The binder covers a surface of an ASCH domain-containing protein from Desulfovibrio that is made mostly of loops, with a few strand residues among them. The binder is a helical miniprotein of 67 residues.

Target sequence: MLYPVITIRQPWAALIVSGIKDVENRNWRLPDKYRNCTVLVHASAKPRFSNANADRELLARGHKNLASAFPRLFHDINMTGHIIGAVWFKGCDLAGLNPTSTWCDIESTFWWMIEKGMPIHPIPAKGKLRFWEFNYPHSIVWPQEARK

Starting design: DMEELIKIFREELGDEYEKYKDLFEFYYKKVEEDKKNGTSSPREQKINQRKVDGATQVLSEKLEKQQ

Co-folded model of the target and the binder:
Amino acid sequence: MLYPVITIRQPWAALIVSGIKDVENRNWRLPDKYRNCTVLVHASAKPRFSNANADRELLARGHKNLASAFPRLFHDINMTGHIIGAVWFKGCDLAGLNPTSTWCDIESTFWWMIEKGMPIHPIPAKGKLRFWEFNYPHSIVWPQEARK
Amino acid sequence: DMEELIKIFREELGDEYEKYKDLFEFYYKKVEEDKKNGTSSPREQKINQRKVDGATQVLSEKLEKQQ
């Protein structure tokens, strides 16, 4: 099936597909056609962000590094250059003065609100800017909802 | 002119504008202060401008959809 894909840099891609991170922070609006549908998550080929970029969010939760916060994800956050899962965006909010999740970055312009995520077996792929398309050999089936 | 655009948004969108008013006015005022005084760092100026542009985009698209 042909699915839309969004490339996300690690460790955020792994946290999203695991269901831990419920916001994607962007400076561009989530297009309407990618809301309430199945989107594949591609982990960027770039090296994951160092703990310095993640530290603000992890330190706010009392953790010094990702391994202490989410020990089962340590190997997943190092997977780069692959499609690693699926995400369902339920909406897009202007990043306001009152964050609705600890994953909201108030310095971003938009918060892409995530309903759910699911890991899949990793598939090597080159990422592209914005949303792109990938012919995934299976159907993504969410427990309660049809995919788009 | 931003003042004119705000008037249009308020009049045409009503309650929909009110959802974004506090956010829009906060960052609009910061952008105007930065133009006059340069009180924010270059990084902060860029963030503030993106906030104004983002809110304007959302409100303009809502206005267009009413058509």
């Amino acid at each position: 099936m042909l699915y839309p894909v969004i490339t996300i840099r690690q460790p955020w891609a792994a946290l999203i597909v695991s269901g831990i991170k419920d916001v994607e922070n962007r400076n561009w609006r989530l297009p309407d056609k990618y809301r309430n549908c199945t989107v594949l998550v591609h982990a960027s080929a770039k090296p994951r962000f160092s703990n310095a970029n993640a530290d603000r969010e992890l330190l706010a939760r009392g953790h010094k590094n990702l391994a202490s916060a989410f020990p089962r994800l340590f190997h997943d956050i190092n997977m780069t250059g692959h499609i690693i899962g699926a995400v369902w965006f339920k909406g897009c909010d202007l990043a306001g003065l009152n964050p609705t999740s600890t994953w909201c970055d108030i310095e971003s312009t938009f918060w892409w609100m995530i309903e759910k995520g699911m890991p899949i077996h990793p598939i090597p792929a080159k990422g592209k800017l914005r949303f792109w398309e990938f012919n995934y050999p299976h159907s993504i089936v969410w427990p309660q909802e049809a995919r788009k | 002119d931003m003042e004119e655009l705000i008037k249009i948004f308020r009049e045409e969108l009503g309650d929909e504008y009110e959802k974004y008013k506090d956010l829009f006015e906060f960052y609009y005022k910061k952008v105007e202060e930065d133009k006059k005084n340069g009180t924010s760092s270059p990084r902060e100026q860029k963030i503030n401008q993106r906030k104004v542009d983002g809110a304007t985009q959302v409100l303009s698209e809502k206005l267009e959809k009413q058509q």

At the start, the binder's helix 2 lies against target Leu94, Gly96 and Leu97, while helix 3 reaches from target Glu107 to Arg29. However believable they seem, all structures and binding outcomes here are computed, not measured. Each mutant is built on and compared with the baseline, the best design so far.

## Mutant 1

Would the L23V, I47K, R50N, K51M mutant bind better or worse than the baseline?

Prediction: Far worse. Binder Lys51, on helix 3, hydrogen-bonds to the backbone of target Ala95, Ile106 and Ser108. Methionine cannot donate those bonds and rests against target Leu94 and Thr109. Binder Val23 shifts to target Leu97, and binder Lys47 takes over Arg43's salt bridge to target Glu107. The lost backbone bonds are a plausible cause, though not an isolated one.

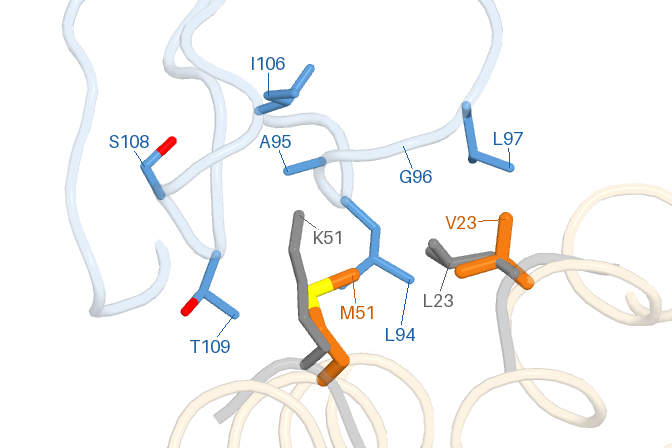
K51M and L23V, with old side chains gray and new ones orange, beside target Leu94, Ala95, Leu97, Ile106 and Ser108 in blue. These views use one predicted model apiece and draw its polar contacts as dashes; some don't hold up in repeat predictions, and the text doesn't count them.

## Mutant 2

How do I47V, R50F, Q57E and K65L change affinity?

Prediction: They probably lower it greatly. In the baseline, helix 3 residues Ile47, Arg50 and Gln57 meet target Glu107, Asn27 and Arg29, respectively, and binder Lys65 grazes target Asp32. The mutant cannot be placed reliably, so its contacts offer no explanation.

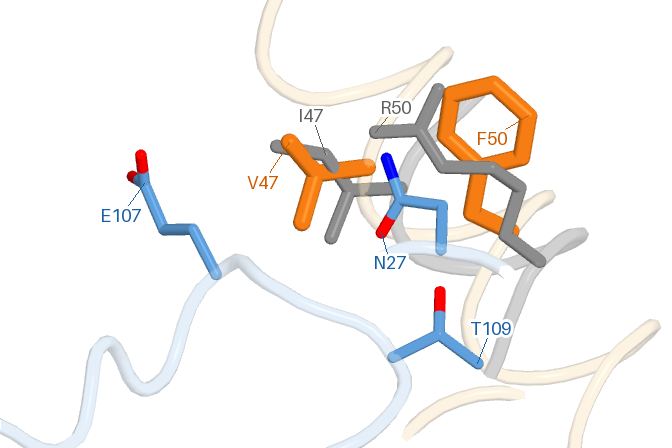
R50F and I47V near target Asn27, Glu107 and Thr109.

## Mutant 3

Where does the K21V, L23I, N48Y, Q57E mutant stand against the baseline?

Prediction: Ahead, and all four mutations carry forward. Binder Ile23 keeps leucine's hydrophobic contact with target Leu94 and Gly96. Binder Glu57 only brushes target Arg29, where glutamine packs, and positions 21 and 48 make no lasting contact. Target Asp93 gains a salt bridge from binder Lys19 and a hydrogen bond from binder Tyr20, so the benefit may be indirect.

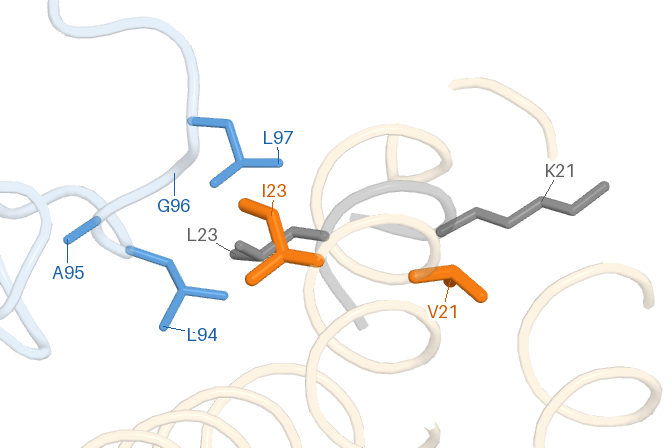
L23I and K21V with target Leu94 through Leu97.

## Mutant 4

Would the I23Q, Y27L mutant bind the target better or worse than the baseline?

Prediction: Much worse, with no dependable binding pose. Glutamine puts a polar amide where binder Ile23 meets target Leu94, and leucine replaces a ring that skims target Leu97 and Ile106. Either could disturb this hydrophobic patch.

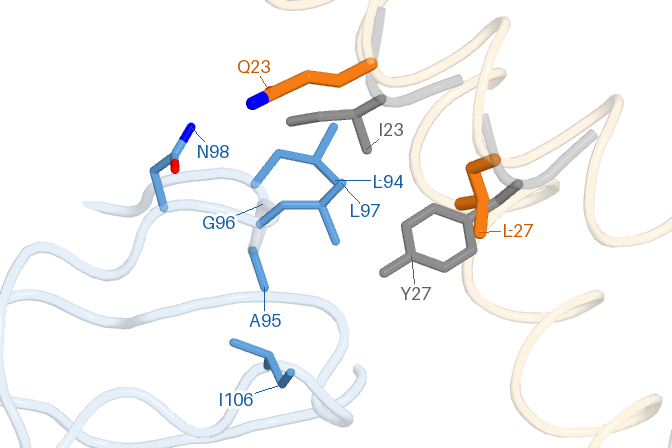
I23Q and Y27L, laid onto the baseline pose, near target Leu94, Leu97 and Ile106.

## Mutant 5

What do K19E and F26A do to affinity?

Prediction: They probably lower it sharply. Binder Glu19 loses the salt bridge to target Asp93 and may repel it, and binder Tyr20 loses its bond there too. Alanine lacks the reach of binder Phe26 to target Leu97. Helix 2 seems to loosen in both places.

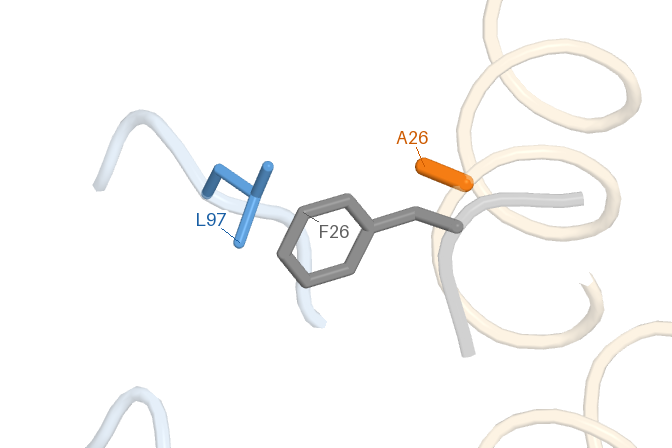
F26A beside target Leu97.

## Mutant 6

Where do K19M, I23H, F26Y and E57L leave the design relative to the baseline?

Prediction: Far behind. Uncharged binder Met19 gives up the salt bridge to target Asp93. Binder His23 moves from target Leu94 and Gly96 to Leu97, which binder Tyr26 no longer holds. Binder Leu57 settles against target Arg29, apparently too little to offset the rearranged helix 2 contacts.

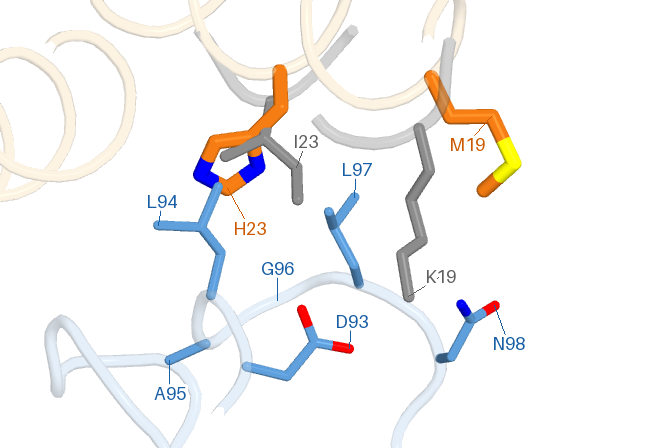
I23H and K19M along target Asp93 through Asn98.

## Mutant 7

Would the Y20Q, F26V mutant bind better or worse than the baseline?

Prediction: Worse. Binder Gln20 still meets target Leu94, but target Asp93 loses its bonds to binder positions 19 and 20. The smaller binder Val26 hardly reaches target Leu97. Reduced hydrophobic cover may contribute, though the effects cannot be separated.

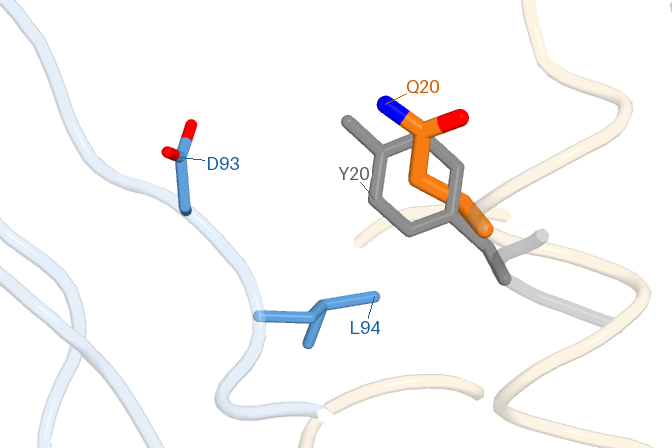
Y20Q beside target Asp93 and Leu94.

## Mutant 8

How does affinity respond to F26L, I47N, K51I and E57I?

Prediction: It probably falls steeply, and no reliable pose emerges. Isoleucine cannot replace the hydrogen bonds from binder Lys51 to the target backbone, echoing mutant 1. Altered packing against target Leu97 and Glu107, by binder positions 26 and 47, could also matter.

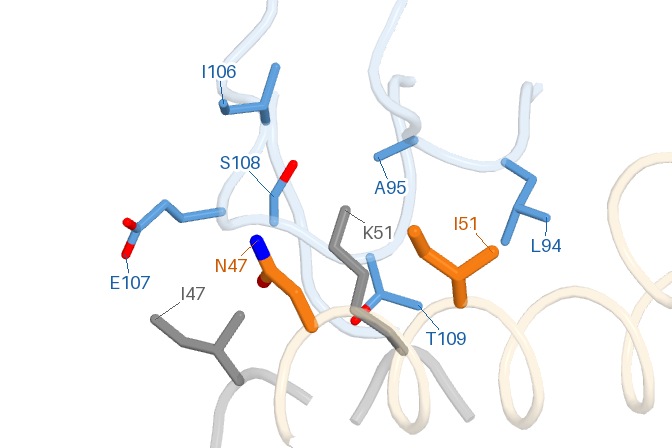
K51I and I47N near target Ala95, Ile106, Glu107 and Ser108.

## Mutant 9

Where does the I23R, R43Q mutant stand against the baseline?

Prediction: Far behind, with its placement uncertain. Binder Arg23 brings a long, charged side chain to the spot beside target Leu94, while neutral binder Gln43 cannot keep the salt bridge to target Glu107. Both are plausible costs.

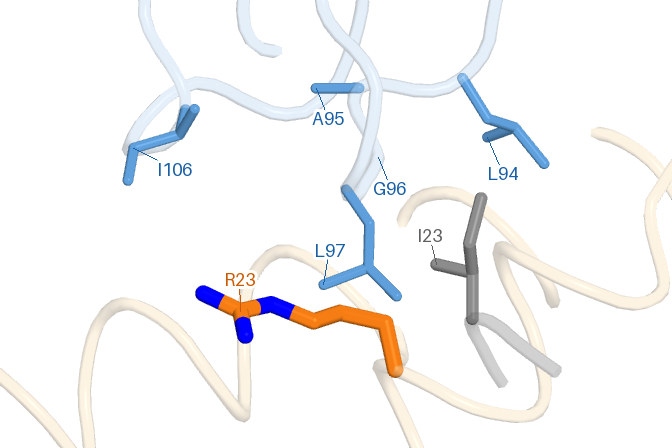
I23R near target Leu94, Gly96 and Ile106.

## Mutant 10

Would Y27W with R50L bind better or worse than the baseline?

Prediction: Far worse. Tryptophan adds bulk where binder Tyr27 lightly touches target Leu97 and Ile106, and leucine removes the long polar side chain lying against target Asn27. Without a trustworthy pose, the cause stays open.

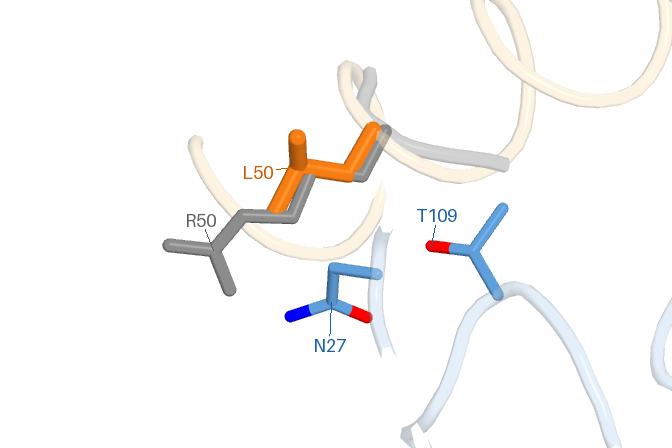
R50L near target Asn27 and Thr109.

## Mutant 11

How do F24L, E61D and K62E change affinity?

Prediction: They probably raise it, and this mutant becomes the baseline. Binder Lys62 sits near the like charge of target Arg29. Glutamate makes no steady contact but removes that repulsion, a likely source of the gain. The shorter binder Asp61 keeps the salt bridge to Arg29, and binder Val58 now rests against the same arginine. Binder position 24 stays off the interface.

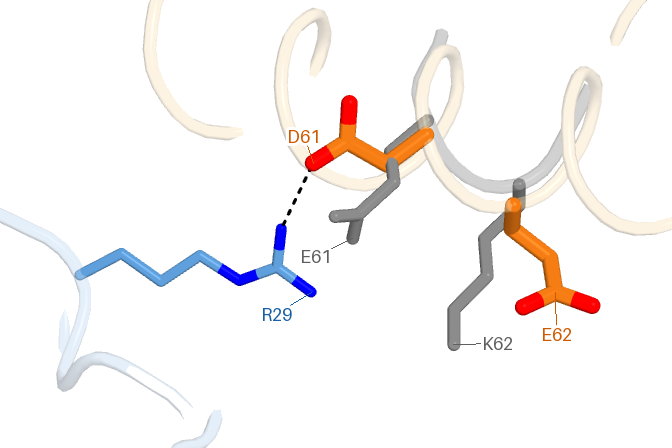
E61D and K62E around target Arg29.

## Mutant 12

Where do Y20R and R50H put the design relative to the baseline?

Prediction: Far behind, with no convincing pose. In the baseline, binder Tyr20 contacts target Asp93 and Leu94, and binder Arg50 meets target Asn27. Histidine may be too short to stand in there, but arginine at position 20 could equally be responsible.

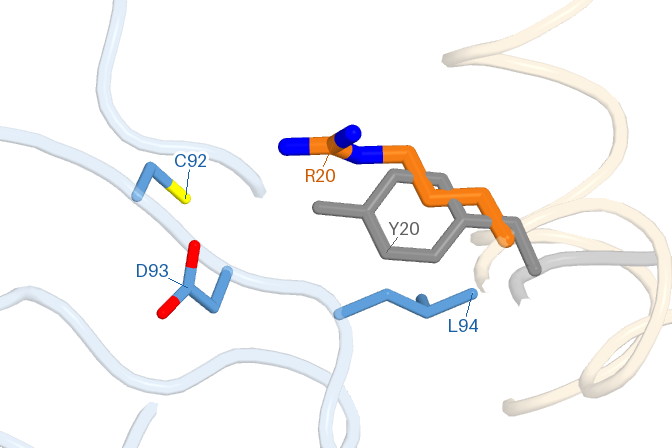
Y20R beside target Cys92, Asp93 and Leu94.

## Mutant 13

Would the F26H, D61N mutant bind better or worse than the baseline?

Prediction: Worse. Binder His26 still lies against target Leu97, though with a more polar ring. Neutral binder Asn61 loses the salt bridge to target Arg29, which also parts from binder Val58. Since asparagine matches aspartate in size, charge probably sustains that contact.

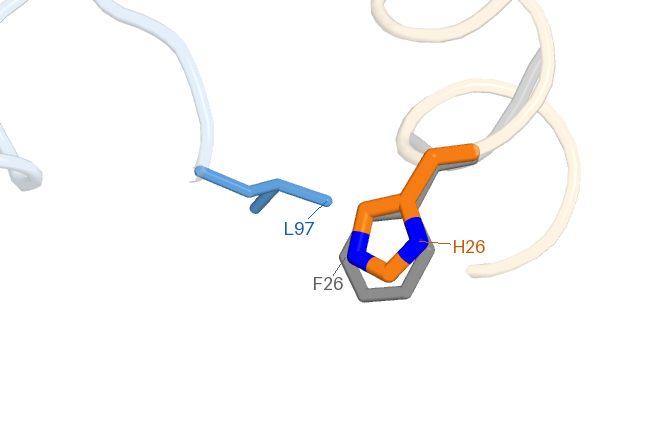
F26H beside target Leu97.

## Mutant 14

What do E12K and Y20D do to affinity?

Prediction: They probably raise it, and both join the baseline. Binder Asp20 keeps tyrosine's contact with target Leu94 but drops the hydrogen bond to target Asp93, so that bond appears dispensable. Position 12, on helix 1, has no steady target contact before or after. The contacts do not explain this gain.

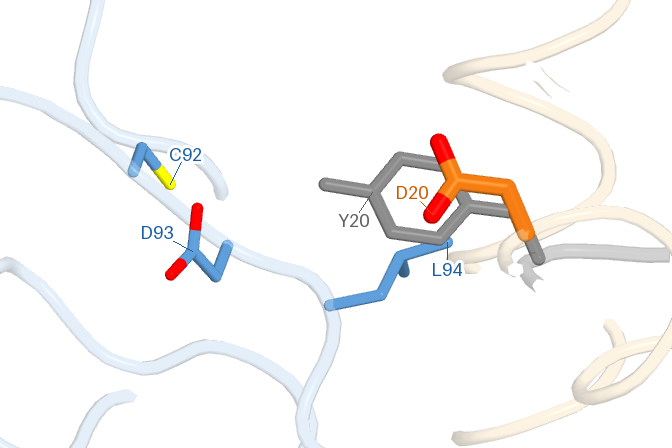
Y20D beside target Cys92, Asp93 and Leu94.

## Mutant 15

Where does the I23R, E33K, G54A mutant stand against the baseline?

Prediction: Far behind. Binder Arg23 adds a hydrogen bond to the backbone of target Leu94, binder Ala54 presses on target Thr109 and Phe110 where glycine only grazes them, and binder Lys33 stays clear. However, binder Arg50 leaves target Asn27, and binder Lys51 loses its bond to target Ala95. The added bulk may displace more useful contacts.

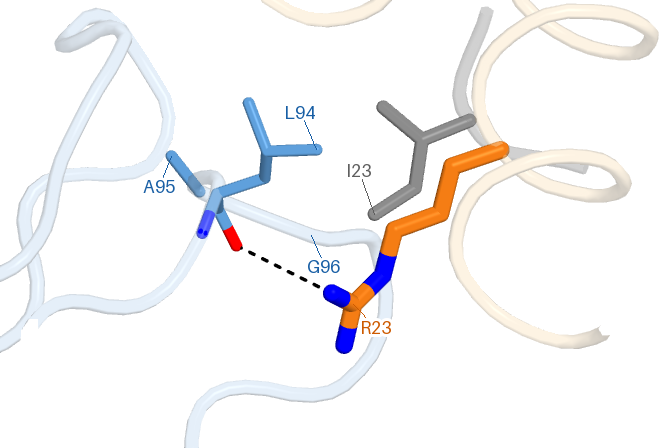
I23R beside target Leu94, Ala95 and Gly96.

## Mutant 16

Would the Y27W, R50P, G54R, V58D mutant bind the target better or worse than the baseline?

Prediction: Much worse, and the mutant has no reliable placement. Proline may break helix 3, while binder Trp27 and Arg54 may crowd the interface. Aspartate also puts a charge where binder Val58 meets the hydrophobic target residues Leu94 and Phe110.

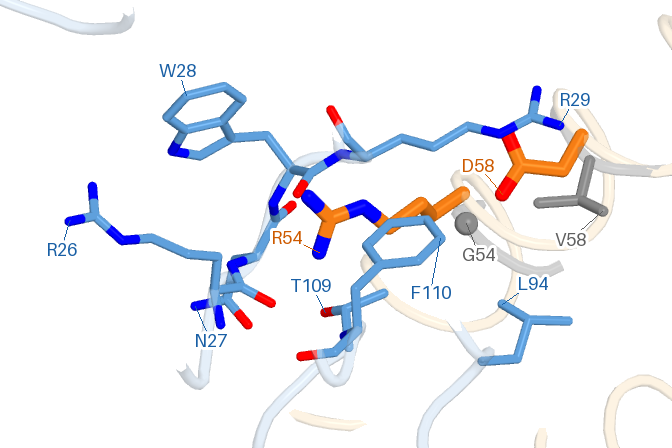
V58D and G54R, laid onto the baseline pose, near target Arg29, Leu94, Thr109 and Phe110.

## What this target wants

The best design is mutant 14, predicted to bind far better than the start, with a confidently modelled interface. It carries E12K, Y20D, K21V, L23I, F24L, N48Y, Q57E, E61D and K62E.

Final design: DMEELIKIFREKLGDEYEKDVDILEFYYKKVEEDKKNGTSSPREQKIYQRKVDGATEVLSDELEKQQ

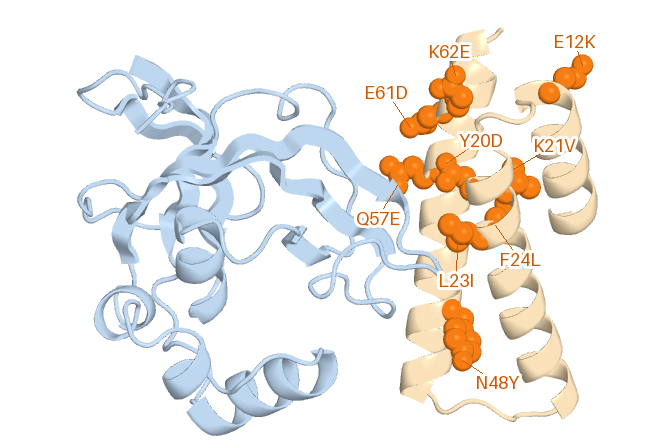
The final complex, with the target pale blue, the binder pale orange and side chains that differ from the start as orange spheres.

On binder helix 2, the predictions favor hydrophobic side chains: Ile23 against target Gly96 and Phe26 against target Leu97. Target Leu94 is covered by binder Asp20 and by the small, nonpolar Ala55 and Val58 of helix 3.

Elsewhere on helix 3, they favor binder Lys51 as a hydrogen-bond donor to the target backbone, binder Arg43 and Ile47 at target Glu107, and binder Arg50 at target Asn27. Target Arg29 is best matched by an acid at binder position 61 and no positive charge at 62.

The predictions argue against polar or charged residues at binder position 23, smaller or more polar ones at 26, extra bulk at 54, and replacing Lys19, Arg50 or Lys51. Because every mutant combines several mutations, each of these preferences is an inference.